An arginine projects from a loop of the DUF4402 domain-containing protein of Bdellovibrio bacteriovorus, flanked by two alanines. It marks the site addressed here by a helical minibinder of 87 residues. All structures and effects on binding are computed, not measured.

Target: MKIQLISASLLLMSLGASAAPNFGDSASAVATQRIVHRLQISKVSDLNFGEASPGDGPVTVMPGVSENTENASFEVRGEPSRLYQIILPANNSVKMLNGNGGADREILIKEFLSFPARAGTLDGTGKSMIFVGAKRDAISNKQKVGDYIGQFYITVVY

Starting binder: SREEFLKLKKEVEKLIKELEKAIKEKDSKKVKEVAEKILEKISGIEPLQGNLKQILKSLKEGSTYEKIKEYFEGFVEDFNPYMAYLE

In silico complex, binder last:
């Protein structure tokens, strides 16, 4: 939001003996604009559930508080010391797929978790880290062997 | 020092209980007061500040107590693991 002000100034009115009166008034104001850094986010590392076998139960990777071999991590850049909100994917909205997916070739991610949870702040240099974990569904007894890959998005807003 | 750290942790844990009570009672004045006290005590610990700041912003904007409770829960979720990490 911008502050818009009408000018304010010193009115100088001169009434000369030999000239018509000069009637009018002046005011001045200051115009201002604040420019801030845009909020940006970039991936530092991916979420990794490691190895599992057909029939294994559900697994949760915790977000942690620092980068590790399992959690995902993201760097946020923006206006120093500023507050931002963290938006994670909806529950049950992301799948990891083997090939093109299909029966026994999909693993559902049931819930995403983050540190900070819900909201963070940028530090004095305009930087912040977000660590992300998630809960994945149990592995089917008929799950196909191979690599399962899924893409997810996180969003940060002022 | 370890003694100062544990004192800080204990003080914040007490304030967390007060904040929870104030939120349950929907006592906006008390919620603001306690959240500000916590923020003062953790002023050097930026990763823990976001959810508390969102509580204060939500009060100013007139957001629902359901939203305020969500940010409070986020703070609690962050606090325990981060304090353990610092120890």
């Amino acid at each position: 939001m911008k502050i818009q002000l009408i000018s304010a100034s010193l009115l100088l009115m001169s009434l000369g003996a030999s000239a018509a009166p000069n009637f009018g008034d002046s005011a001045s104001a200051v115009a201002t604009q604040r420019i801030v850094h845009r909020l940006q986010i970039s991936k530092v590392s991916d979420l990794n559930f490691g190895e599992a076998s057909p029939g294994d139960g559900p697994v949760t990777v915790m977000p942690g508080v620092s980068e590790n071999t399992e959690n995902a991590s993201f760097e946020v850049r923006g206006e120093p010391s500023r507050l931002y909100q963290i938006i994670l994917p909806a529950n049950n909205s992301v799948k990891m797929l083997n090939g093109n997916g299909g029966a026994d070739r999909e693993i559902l991610i049931k819930e995403f978790l983050s540190f900070p949870a819900r909201a963070g702040t940028l530090d004095g240099t305009g930087k912040s880290m977000i660590f992300v974990g998630a809960k994945r569904d149990a592995i089917s007894n008929k799950q196909k062997v191979g690599d399962y890959i899924g893409q997810f998005y996180i969003t940060v807003v002022y | 020092s370890r003694e100062e750290f544990l004192k800080l942790k204990k003080e914040v844990e007490k304030l967390i209980k007060e904040l929870e009570k104030a939120i349950k009672e929907k006592d906006s004045k008390k919620v603001k007061e306690v959240a500000e006290k916590i923020l003062e005590k953790i002023s050097g610990i930026e990763p823990l500040q976001g959810n508390l700041k969102q509580i204060l912003k939500s009060l100013k904007e007139g957001s629902t107590y359901e939203k305020i409770k969500e940010y409070f829960e986020g703070f609690v979720e962050d606090f325990n693991p981060y304090m353990a990490y610092l120890e």

Each mutant is built on and compared with the incumbent, the best design so far. Mutated residues are always the binder's, and the partners they touch are the target's.

Binder E70 hydrogen-bonds through its backbone to target R118, while Y71 hydrogen-bonds to Q85 and rests on R118 and A119. Do E70→D and Y71→F help or harm predicted binding?

Result: They help, and both are kept. D70 adds packing and a salt bridge to R118, and F71 touches the same partners without the hydrogen bond. The shorter acid may meet the arginine better, but neither mutation is isolated.

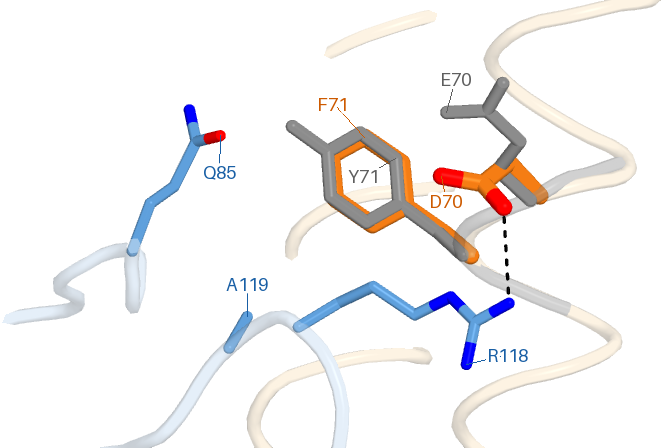
E70→D and Y71→F beside target Q85, R118 and A119, with old side chains gray, new ones orange and target residues blue. Only one of the repeated predictions is pictured each time, with dashes for its possible hydrogen bonds; the text goes by what most predictions agree on, which may be fewer bonds.

Binder Q54 lies against target Q85 and A119, and P81 grazes V65. Is the mutant with Q54→M and P81→L predicted to bind less well than the incumbent?

Result: No, better, and both mutations carry forward. M54 contacts L83 and A119, and L81 spreads over G64, V65 and F115. Together they probably bury more nonpolar surface.

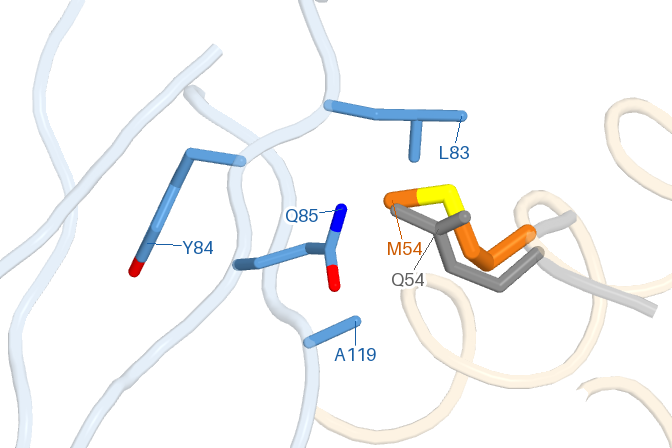
Q54→M beside target L83, Y84, Q85 and A119.

Binder M54 touches target L83 and A119, and E73 forms a salt bridge with R118. Do M54→H and E73→T give better predicted affinity?

Result: No, poorer. H54 adds contact with Q85 and a hydrogen bond to the Y84 backbone. T73 touches R118 without pairing charges, and binder F71 loses that arginine. These losses may outweigh the new bond.

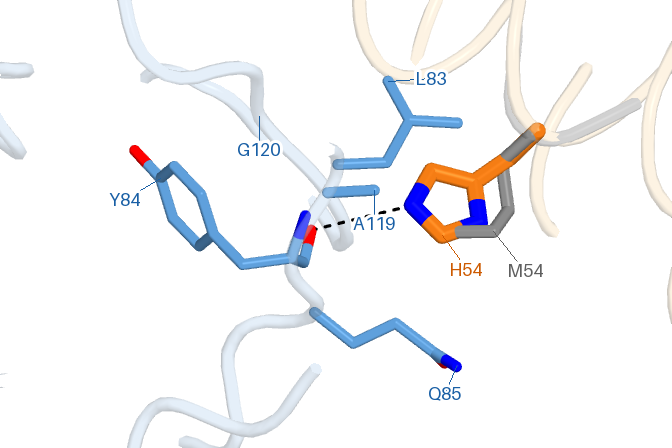
M54→H near target L83, Y84, Q85 and A119.

Binder G74 skims target A117 and R118, and Y82 covers V65 and F115. Are G74→W and Y82→M bad news for modelled binding?

Result: Yes, bad news. W74 presses on A117 and R118, and M82 keeps only F115. Binder N51 loses its hydrogen bond to A117, as does D70 to R118, suggesting that the tryptophan crowds the loop.

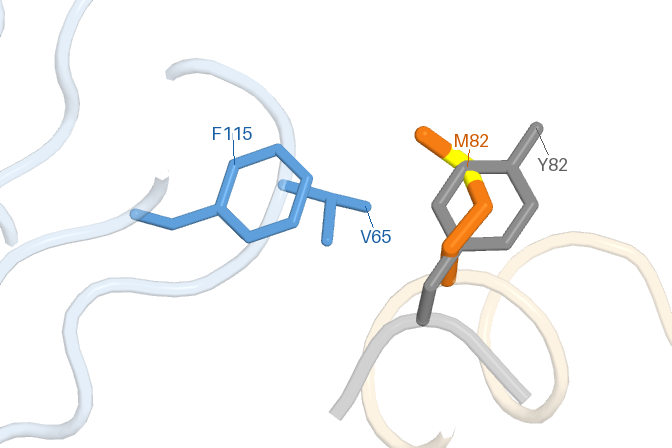
Y82→M beside target V65 and F115.

Binder E46 hydrogen-bonds to the backbone of target D123, close to its like charge, and K53 leans on L83. Do E46→K and K53→Y help or harm computed binding?

Result: Neither, really, so the incumbent stays. K46 only brushes T121, L122 and D123, and Y53 still meets L83. Relief from repulsion may offset the lost hydrogen bond.

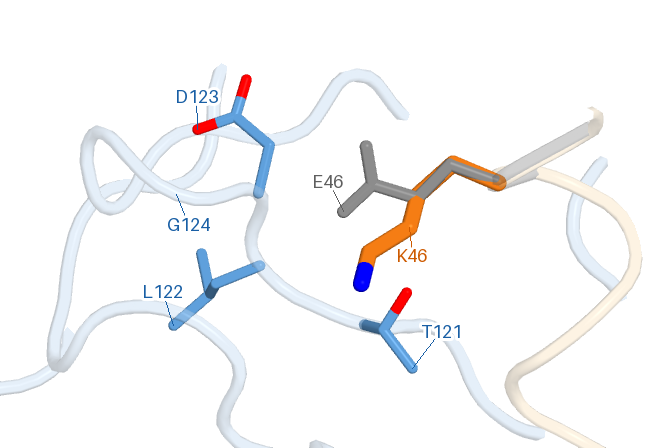
E46→K near target T121, L122 and D123.

Binder E73 pairs with target R118, while D78 lies along F115, P116 and A117 and hydrogen-bonds to the A117 backbone. Is the mutant with E73→Y and D78→G expected to bind less well?

Result: Yes, less well. Y73 scarcely reaches R118, and G78 retains only a trace of contact with F115. Removing both acids probably loosens the hold on the loop.

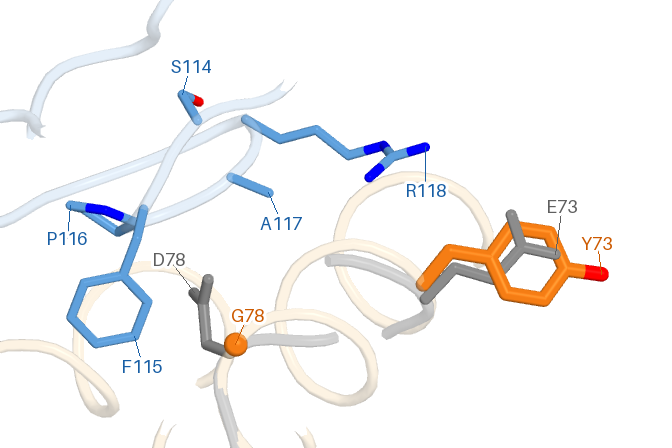
D78→G and E73→Y beside target F115, P116, A117 and R118.

Binder N51 hydrogen-bonds to the backbones of target A117 and A119, M54 touches L83 and A119, and L81 covers G64, V65 and F115. Do N51→I, M54→Y and L81→A improve predicted affinity?

Result: No, it is far poorer. Y54 packs broadly and hydrogen-bonds to Q85, but I51 merely rests on R118, and A81 hardly reaches V65 and F115. Lost backbone bonds and lost nonpolar cover are both plausible causes.

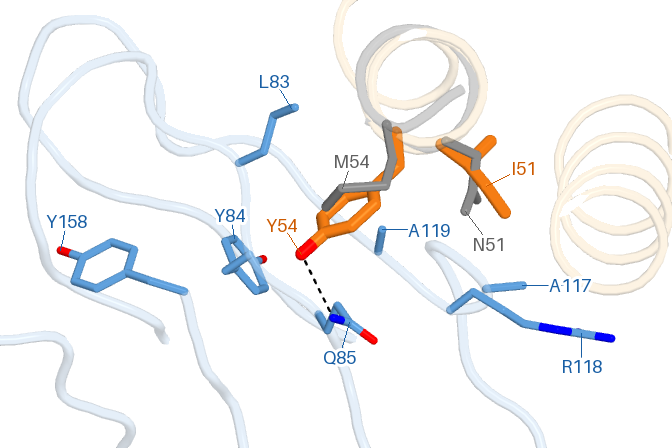
M54→Y and N51→I near target L83, Q85, A117, R118 and A119.

Binder E73 has its salt bridge to target R118, and D78 fits against F115, P116 and A117. Are E73→K and D78→E bad news for predicted binding?

Result: Yes, they are. E78 keeps F115 and the A117 hydrogen bond but no longer packs against P116 or A117. K73 makes little contact with R118, and binder D70 loses its salt bridge. Charge repulsion and an overlong acid may both contribute.

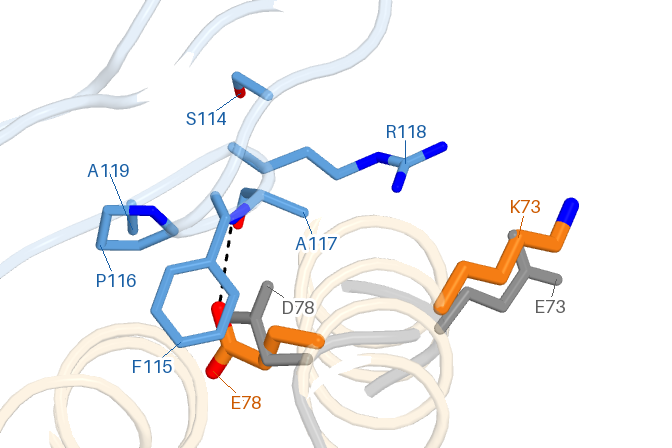
D78→E and E73→K beside target F115, P116, A117 and R118.

Binder E73 reaches target R118, and L81 sits on G64, V65 and F115. Do E73→D and L81→F help or harm modelled binding?

Result: They harm it. D73 loses the salt bridge, perhaps being too short. F81 keeps F115 but trades G64 and V65 for M62 and P63, so the ring may not fit where leucine does.

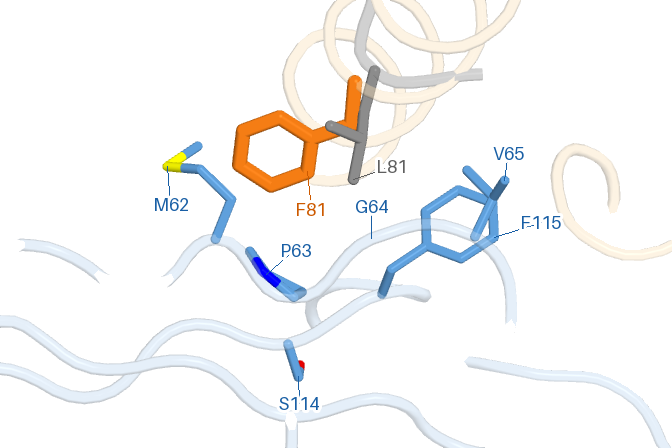
L81→F among target M62, P63, G64, V65 and F115.

Binder E46 and D78 hydrogen-bond to the target backbone at D123 and A117, respectively. Is the mutant with E46→N and D78→L predicted to bind less well?

Result: Yes, far less well. The binder cannot be placed reliably, so no contacts explain the drop. One likely factor is that leucine's side chain cannot hydrogen-bond to A117.

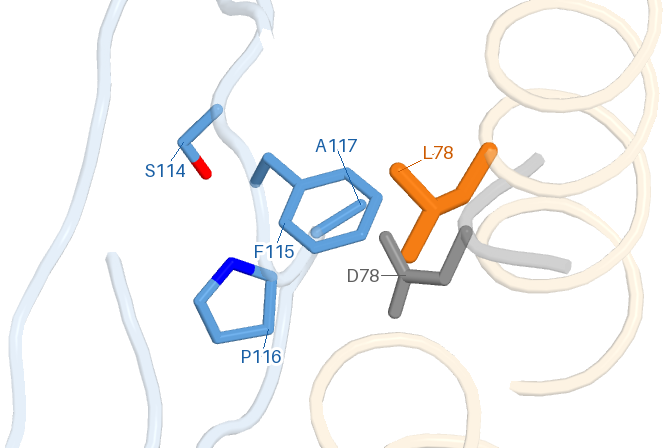
D78→L with target F115, P116 and A117.

Binder E46 contacts target D123, and L48 rests on F115. Do E46→D and L48→I give better computed affinity?

Result: No, about equal, and neither is kept. D46 has no stable partner, while I48 still meets F115. The glutamate's contact appears to be worth little overall.

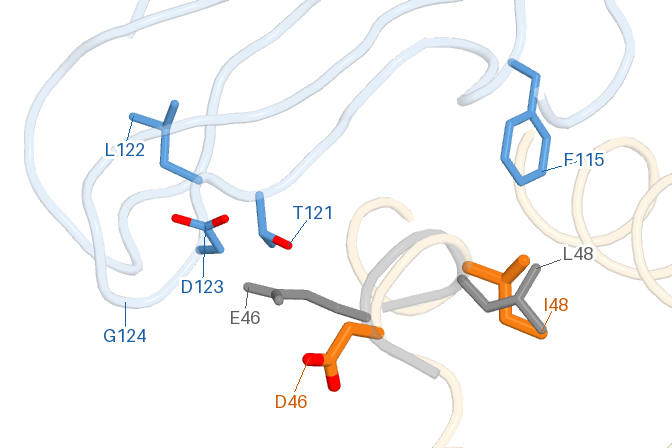
E46→D and L48→I near target F115, T121 and D123.

Binder M54 meets target L83 and A119, E73 pairs with R118, and D78 lines F115 through A117. Are M54→V, E73→K and D78→N bad news for predicted binding?

Result: Yes, very bad news. N78 preserves the aspartate's contacts, but V54 and K73 almost lose their partners. Reduced packing and a positive charge near R118 may be responsible, though the lost charge at 78 could matter too.

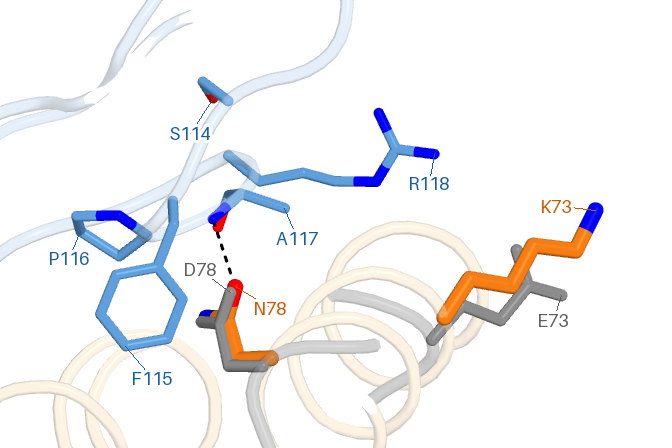
D78→N and E73→K beside target F115, P116, A117 and R118.

Binder D70 forms a salt bridge with target R118, and Y85 touches V65. Do D70→E and Y85→H help or harm expected binding?

Result: Neither, and the incumbent stands. H85 still touches V65, while E70 keeps only its backbone hydrogen bond to R118. This salt bridge may therefore be dispensable.

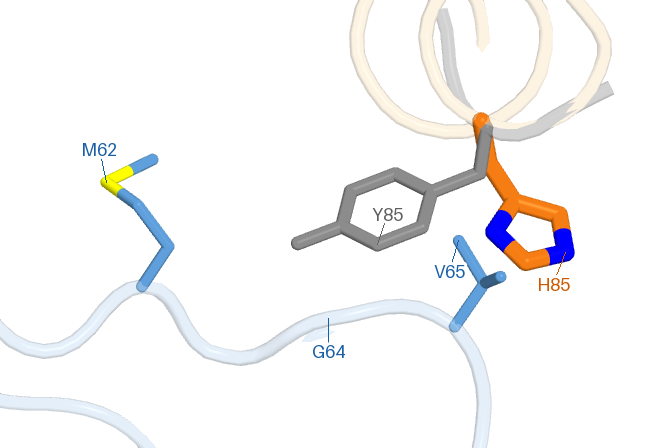
Y85→H near target M62, G64 and V65.

Binder A35 has no lasting target contact, E46 meets D123, and Y85 meets V65. Is the mutant with A35→V, E46→I and Y85→V predicted to bind less well?

Result: No, about as well, and it is not adopted. V35 has no steady partner either, I46 grazes T121 and D123, and V85 retains V65. These positions seem tolerant.

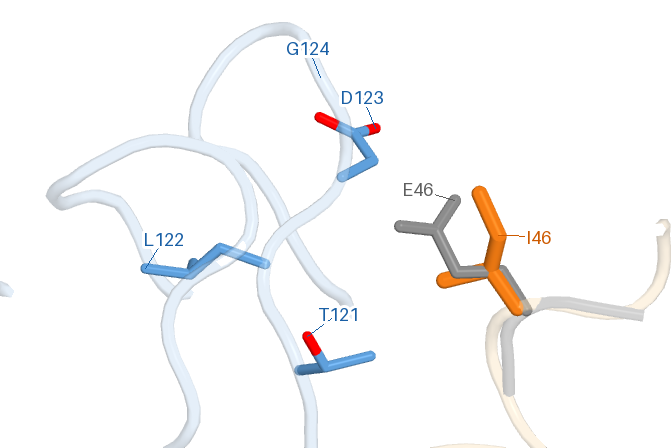
E46→I beside target T121, L122 and D123.

Binder F71 lies on target Q85, R118 and A119, and D78 on F115, P116 and A117. Do F71→K and D78→E give better modelled affinity?

Result: No, poorer. K71 hydrogen-bonds to Q85 and keeps A119 but leaves R118. E78 again keeps its hydrogen bond while losing packing against P116 and A117. Polar bonds apparently do not make up for a close fit.

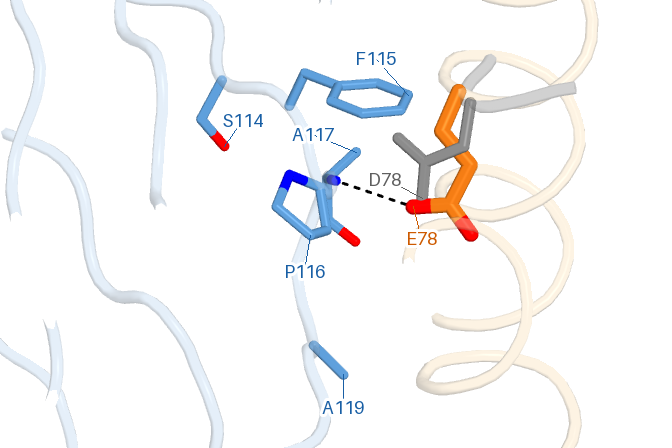
D78→E near target F115, P116 and A117.

Binder E46 sits against target D123, L56 has no steady partner, and E77 touches A117 and forms a salt bridge with R118. Are E46→L, L56→K and E77→F bad news for predicted binding?

Result: No, good news, and all three are kept. L46 settles on T121 and D123, F77 reaches M62 and P63, and K56 remains unpartnered. New packing and less repulsion at D123 plausibly outweigh the salt bridges lost from binder positions 77 and 73.

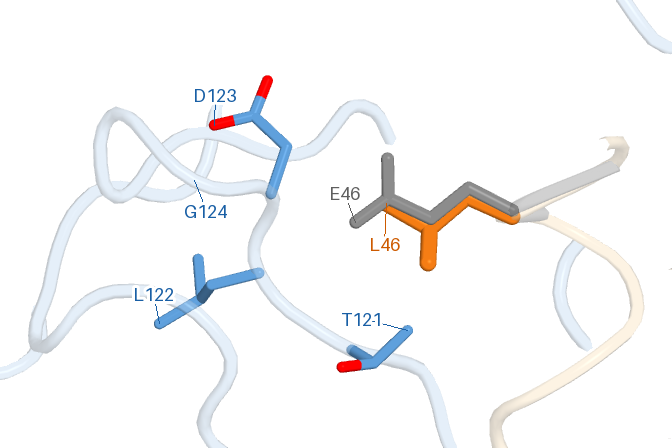
E46→L beside target T121, L122 and D123.

Binder P47 rests on target F115, and F71 now touches R118 and A119. Do P47→A and F71→Y help or harm computed binding?

Result: They harm it. A47 still meets F115, and Y71 adds a hydrogen bond to Q85, so the contacts do not explain the decline. Losing proline's rigidity or partly burying a hydroxyl might carry a cost.

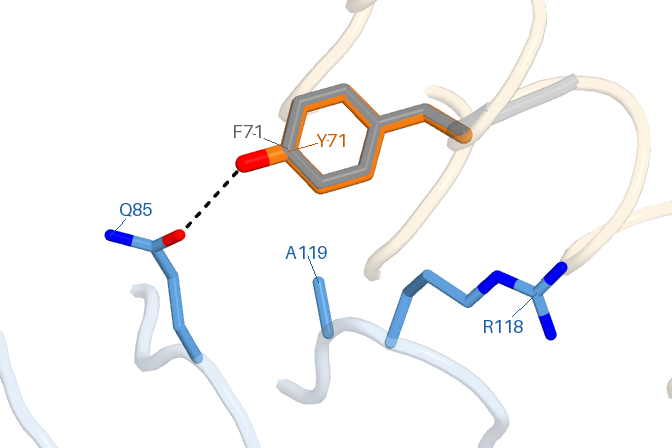
F71→Y beside target Q85, R118 and A119.

The best design carries E46→L, Q54→M, L56→K, E70→D, Y71→F, E77→F and P81→L, and is predicted to bind far better than the start.

Final binder: SREEFLKLKKEVEKLIKELEKAIKEKDSKKVKEVAEKILEKISGILPLQGNLKMIKKSLKEGSTYEKIKDFFEGFVFDFNLYMAYLE

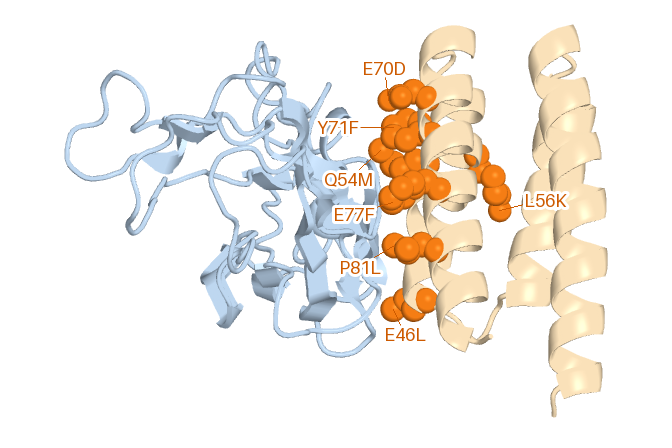
The final complex, with the target pale blue, the binder pale orange and side chains that differ from the start as orange spheres.

The predictions favor a binder that hydrogen-bonds to the backbone of the target's R118 loop and surrounds it with nonpolar packing, although grouped mutations leave individual credit uncertain. Binder N51 and D78 supply those bonds, with D70 and F71 against the arginine. Hydrophobic side chains suit the surroundings: binder M54 on target L83 and A119, L81 and Y82 on V65 and F115, P47 and L48 on F115, F77 on M62 and P63, and L46 by T121. Binder position 85 accepts varied side chains.

The predictions disfavor replacing binder N51 or D78, adding bulk at 74, and swapping L81 for alanine or phenylalanine. Every mutant that replaces E73 also fares worse, even though the final design lacks its salt bridge, so glutamate remains the safer choice there, and lysine close to target R118 is best avoided.